The target is a thioredoxin-dependent peroxiredoxin from Negativicoccus.

Target sequence: MANLEVGAQAPAFTAWADNGQTVTKDSLKGQKVILYFYPKDKTPGCTLEAQNFQRHIGDFQKLGYAVYGISRDDANSHQDFKAKEQLEFALLSDPQGQMCRDFGVLQTEDPSEKIARSTFVMDQQGVLTHIYHGVKPATHIQEILKDLQA

Starting binder sequence: DKKIIKEAIKYVEELIEIFEEKDEFLVKNLKIVIEFLEKIDDKNDDDDDDDDDDEEDGEDLYEFLVEAIKEKKKNKKAYKLQKKILKLLKELLR

Every structure and outcome here is a computed prediction, with nothing measured in the lab.

## Candidate 1: E63K

How does E63K, in the binder's third helix, affect recognition of the target? Recognition is predicted to suffer. E63 only grazes the target's K136 and A138. The lysine rests against A138, and binder D57 gains a hydrogen bond to the backbone of target G45. A positive charge near K136 may cost more than these contacts return. The starting design stays.

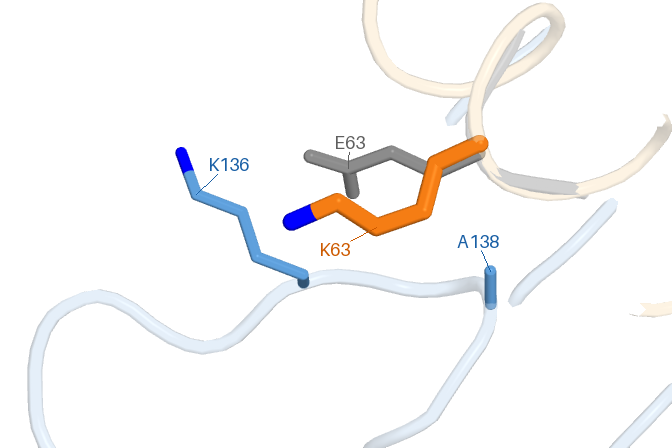
E63K beside target K136 and A138, with the old side chain in gray, the new one in orange and target residues in blue. Only one of the repeated predictions is pictured each time, with dashes for its possible hydrogen bonds; the description keeps to bonds found in a majority of the models.

## Candidate 2: Y11D

Suppose Y11D is introduced into the binder's first helix: what happens to binding? The prediction shows little change. Neither tyrosine nor aspartate keeps a contact with the target, which probably explains why so different a side chain is tolerated. The substitution is not kept.

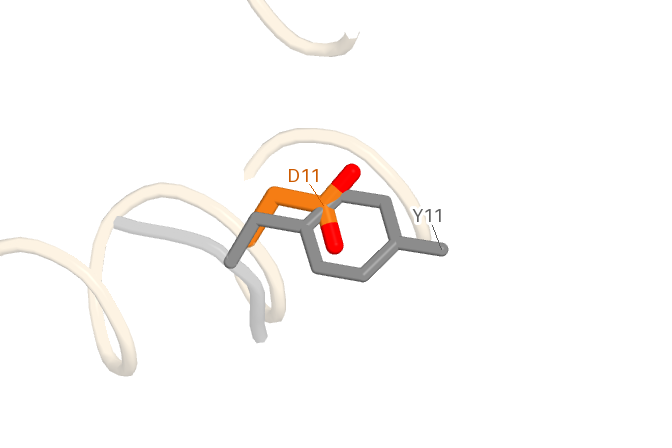
Y11D, with no target residue near enough to draw.

## Candidate 3: E56R/I69F

Is E56R/I69F, both in the third helix, likely to make the binder stickier? Yes, it is predicted to be stickier. E56 gives up a salt bridge with target K114, and the arginine only brushes target P39, Q107 and I115. Position 69 makes no lasting target contact as either residue.

Elsewhere, binder E63 gains a salt bridge with target K136. That may help, but neither substitution can be credited alone. The pair is carried forward as the best design so far.

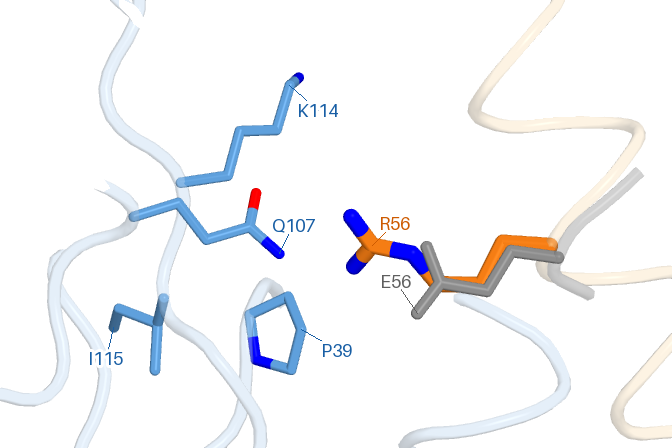
E56R with target P39, Q107, K114 and I115.

## Candidate 4: E67V/K90R

Does E67V/K90R leave the binder's affinity intact? Yes, predicted affinity is about the same. In the third helix, E67 lies against target T139, while the shorter, nonpolar valine meets A138 instead. Position 90, in the fourth helix, stays clear of the target as lysine or arginine. One small contact seems to replace another, and the pair is not kept.

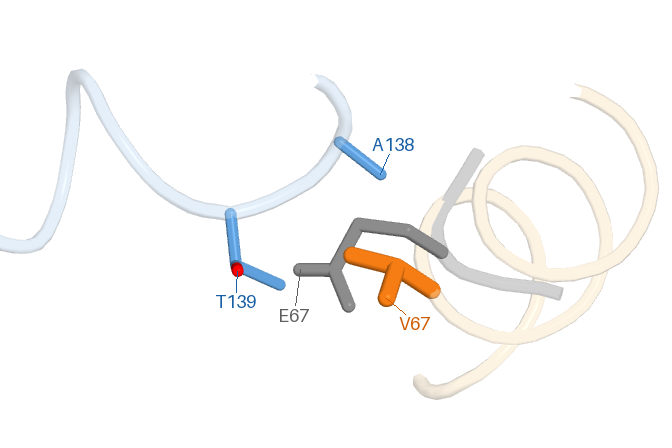
E67V with target A138 and T139.

## Candidate 5: F25K/F36Y

What does F25K/F36Y, both in the second helix, do to the interaction? It loosens the modelled interaction greatly. Beforehand, F25 lies across the target's Q51, N52 and R55, and F36 sits against its P44. Afterward, the binder cannot be placed with confidence.

Lysine removes a flat ring and could repel R55, while tyrosine adds a polar hydroxyl near a nonpolar proline. Either or both could be responsible, and the pair is dropped.

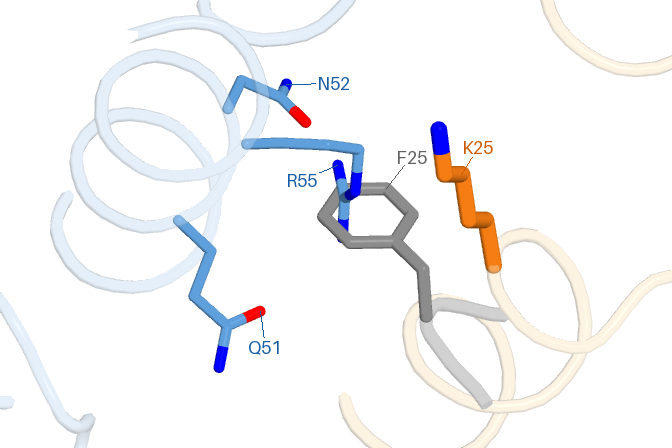
F25K with target Q51, N52 and R55.

## Candidate 6: F64V

What effect does F64V, in the third helix, have on recognition? Predicted recognition suffers badly. F64 presses against target L48, and with valine no reliable bound arrangement emerges. The small, branched side chain probably cannot reach far enough to cover that leucine, undoing an important hydrophobic contact. F64 stays.

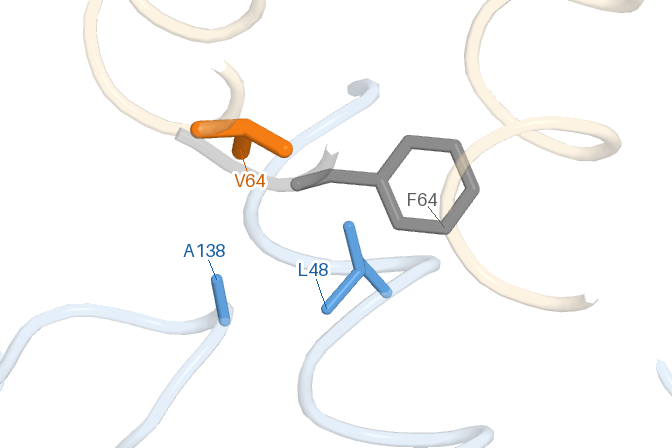
F64V with target L48 and A138.

## Candidate 7: F64W

If F64W is introduced instead, what happens to binding? It is expected to weaken. Tryptophan keeps phenylalanine's contact with target L48 and also reaches A138, so the contacts alone do not explain the loss. The larger double ring may fit less comfortably between the two proteins, and touching more residues need not mean a better fit. F64 is retained.

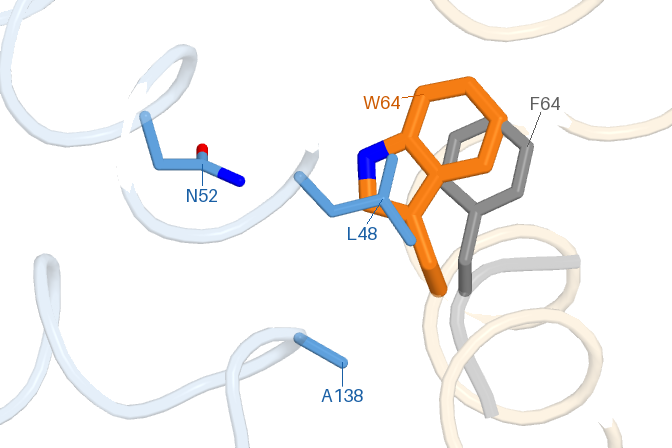
F64W with target L48, N52 and A138.

## Candidate 8: E67V

Is E67V on its own likely to make the binder stickier? No, predicted binding is essentially unchanged. Glutamate's contact with target T139 gives way to glancing contacts with A138 and T139. Losing both the charge and some reach costs little, which suggests that this position contributes only modestly. The best design so far keeps E67.

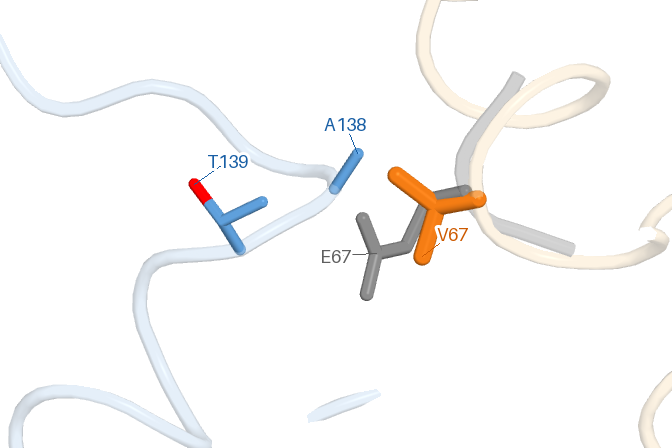
E67V alone, with target A138 and T139.

## Candidate 9: F64L

Is affinity preserved with F64L? No, computed affinity drops. Leucine still meets target L48, as phenylalanine does, but offers a smaller surface and no flat ring. With valine much worse and tryptophan also worse, the position appears to need a particular size and shape as well as hydrophobicity. Phenylalanine stays.

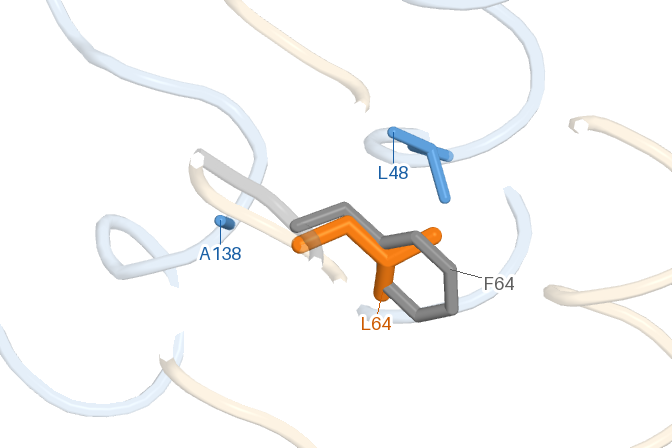
F64L with target L48 and A138.

## Candidate 10: F25Y

What does F25Y do to the interaction with the target? Nothing notable: the predicted interaction holds. F25 touches target Q51, N52 and R55, whereas tyrosine keeps only the R55 contact. An aromatic ring can lie against arginine's flat charged group, and that may be enough here, with the hydroxyl tolerated in polar surroundings. The substitution is not adopted.

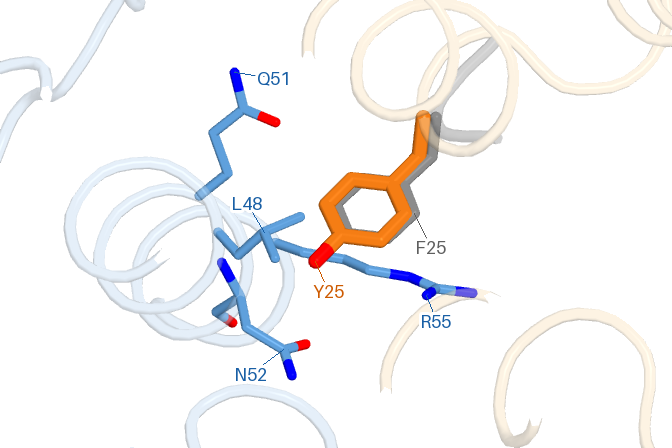
F25Y with target L48, Q51, N52 and R55.

## Candidate 11: F36L

How well does the binder recognise the target with F36L? Much less well, the prediction says. F36 rests on target P44, and with leucine the complex has no dependable arrangement. Proline rings stack favorably against aromatic faces, an interaction that leucine cannot supply despite being hydrophobic. That is a plausible reason for the loss, and F36 stays.

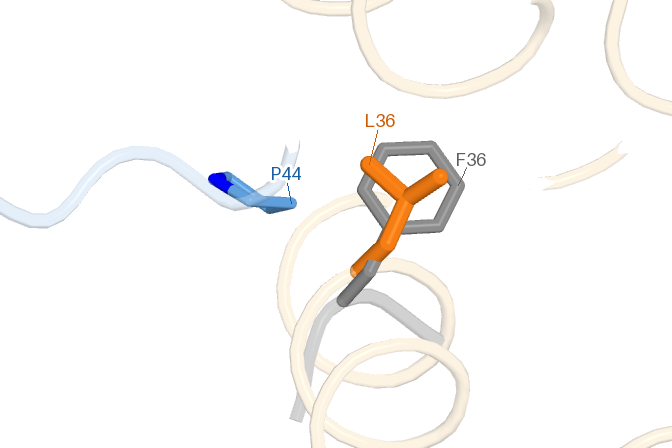
F36L with target P44.

## Candidate 12: K28R

Suppose K28R is made in the second helix: how does binding respond? Hardly any change is predicted. K28 leans on target Q51 and hydrogen-bonds to the backbone of E85. Arginine keeps the Q51 contact, forms a salt bridge with E85 and hydrogen-bonds to target Q86. Water competes for such polar partners, which may be why the new bonds bring no clear gain. K28 remains.

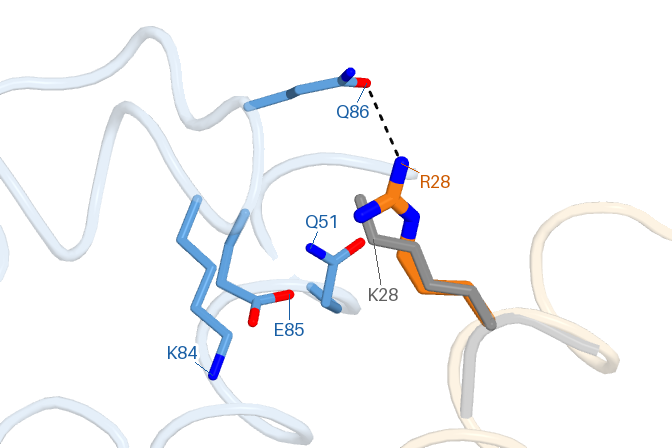
K28R with target Q51, K84, E85 and Q86.

## Candidate 13: I18V

Does I18V, in the first helix, promise a stickier binder? No, modelled binding stays about level. Neither side chain has a persistent target contact, and valine is just one carbon smaller. Elsewhere, binder R56 comes close to the like-charged K114 of the target, with no evident net cost. The substitution is left out.

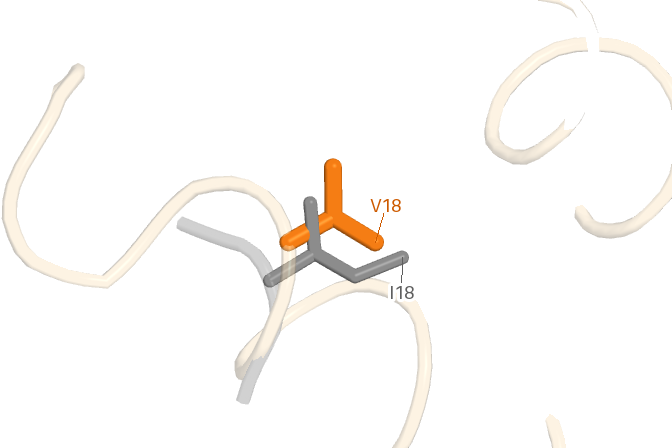
I18V, with no target residue within drawing range.

## Candidate 14: F36L/D53L

Does affinity survive F36L/D53L? No, predicted affinity falls sharply. The pair removes the ring that meets target P44 and the third-helix aspartate that forms a salt bridge with target K114. The binder's position becomes uncertain. F36L alone already causes a large loss, so this shows only that D53L does not rescue it. Both substitutions are discarded.

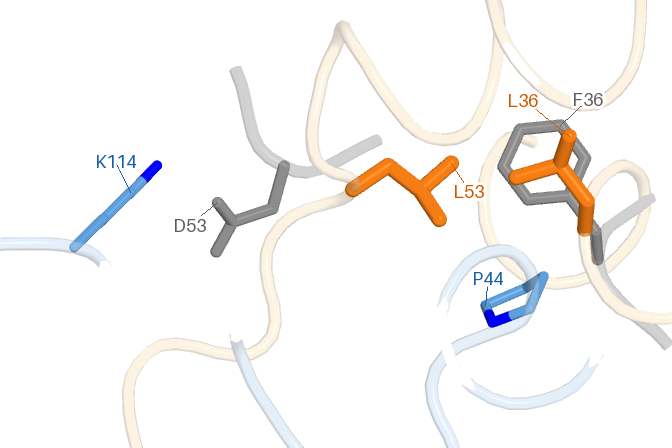
F36L/D53L with target P44 and K114.

## Candidate 15: E35W

What does E35W, in the second helix, do to the interaction? It tightens the predicted interaction greatly. E35 forms a salt bridge with target K84. Tryptophan gives that up and spreads over the target's loop residues K42 and T43 and the adjoining helix residues P44 and T47. Its broad ring probably buries surface that glutamate leaves exposed.

Other contacts shift too. Binder K28 gains a hydrogen bond to target Q51, and binder D52 and D53 gain salt bridges with target K114 and K40, respectively. Binder L61 loses touch with target P44. E35W joins the best design so far.

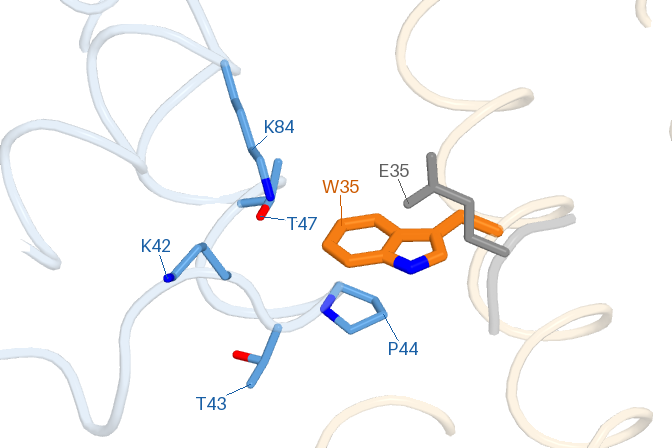
E35W with target K42, T43, P44, T47 and K84.

## Candidate 16: N29Q

How does N29Q, also in the second helix, affect recognition? Recognition is predicted to improve. N29 simply rests against target L48. Glutamine keeps that contact and adds hydrogen bonds to the L48 backbone and to target Q51 and N52, while binder K28 loses its hydrogen bond to Q51. One extra methylene seems to bring the amide within reach of these partners. N29Q is carried forward.

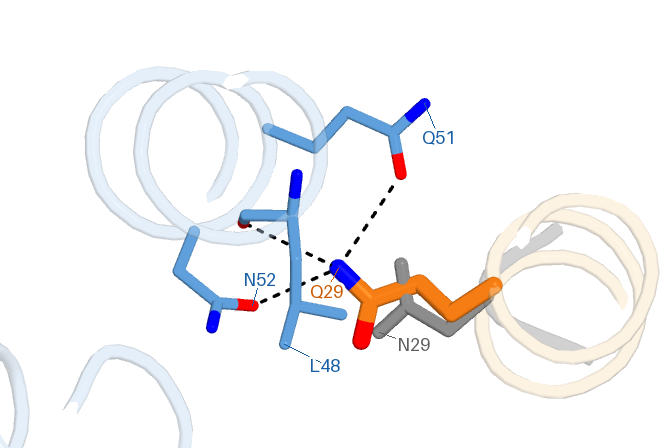
N29Q with target L48, Q51 and N52.

## Candidate 17: I32T

What happens to binding if I32T is introduced into the second helix? It is expected to weaken. I32 sits against target P44, T47 and L48. Threonine keeps T47 and L48, loses P44 and adds a hydrogen bond to target Q51.

Its neighbours also rearrange: binder W35 leaves target K42, T43 and P44 and touches K84, while binder F36 picks up K42 and T43. A smaller, polar side chain probably supports this hydrophobic cluster less well, and the hydrogen bond does not compensate. I32 stays.

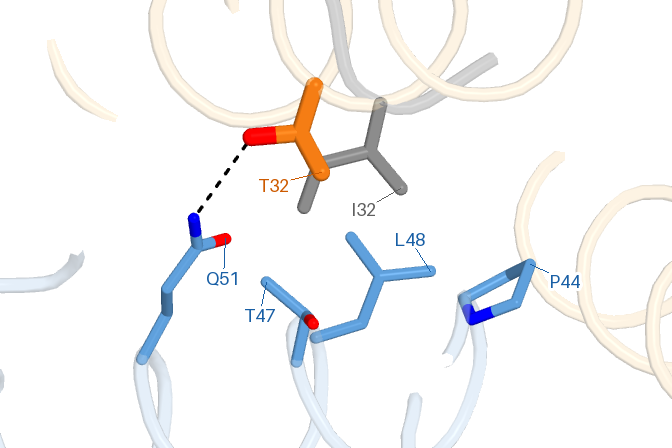
I32T with target P44, T47, L48 and Q51.

## Candidate 18: I32L

Is I32L likely to make the binder stickier? No, predicted binding is much the same. Like threonine, leucine keeps target T47 and L48 and loses P44, but it preserves isoleucine's size and nonpolar character. Hydrophobic bulk therefore seems to matter more here than the P44 contact itself. The substitution is not kept.

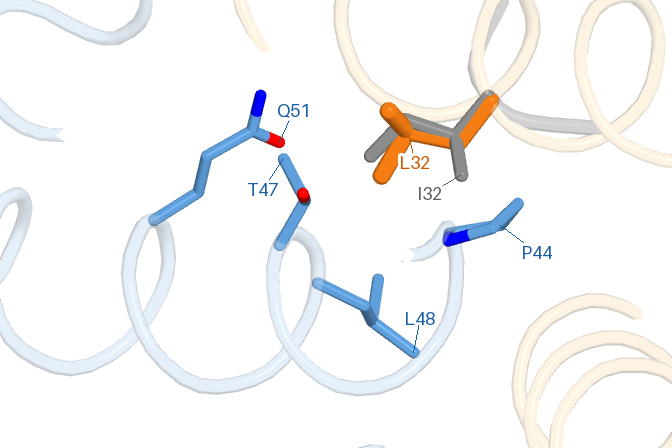
I32L with target P44, T47, L48 and Q51.

## What the predictions favor

The best design overall carries N29Q/E35W/E56R/I69F. It is predicted to bind far better than the starting design, with a confidently modelled interface.

Final binder sequence: DKKIIKEAIKYVEELIEIFEEKDEFLVKQLKIVIWFLEKIDDKNDDDDDDDDDDERDGEDLYEFLVEAFKEKKKNKKAYKLQKKILKLLKELLR

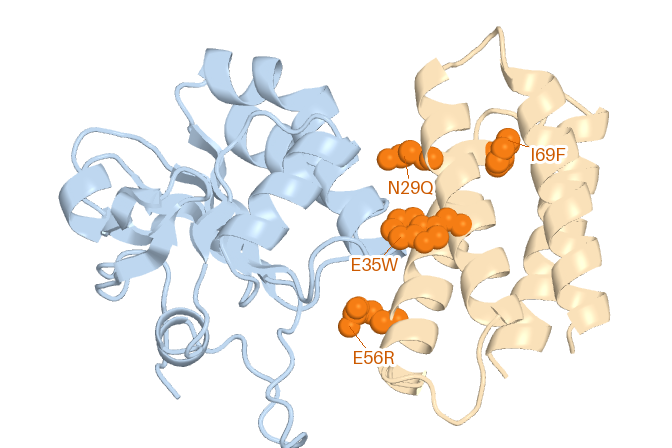
The whole final complex, with the target in pale blue, the binder in pale orange and side chains that differ from the start as orange spheres.

The predictions favor a binder whose second and third helices cover the target's P44, T47 and L48 with well-fitted nonpolar side chains. That means tryptophan at binder position 35, extending over target K42 and T43, and phenylalanine at 36 against P44. Position 64 does best with phenylalanine against L48, and position 32 accepts isoleucine or leucine.

Beside this patch, glutamine is favored at binder position 29, where it can hydrogen-bond to the target's Q51, N52 and L48 backbone. Phenylalanine or tyrosine at 25 suits target R55. Acidic binder residues meet the target's positive charges in the final model: D52 with K114, D60 with R117 and E63 with K136. Of these, only position 63 is varied. R56 and F69 help as a pair, with their separate roles unresolved.

The predictions argue against leucine at binder position 36, a smaller or larger side chain at 64, threonine at 32 and lysine at 63. The substitutions tried at 11, 18, 28, 67 and 90 make little difference. Extra contacts alone are no guarantee, and the largest predicted gain comes from laying a broad aromatic ring over the target's surface around P44.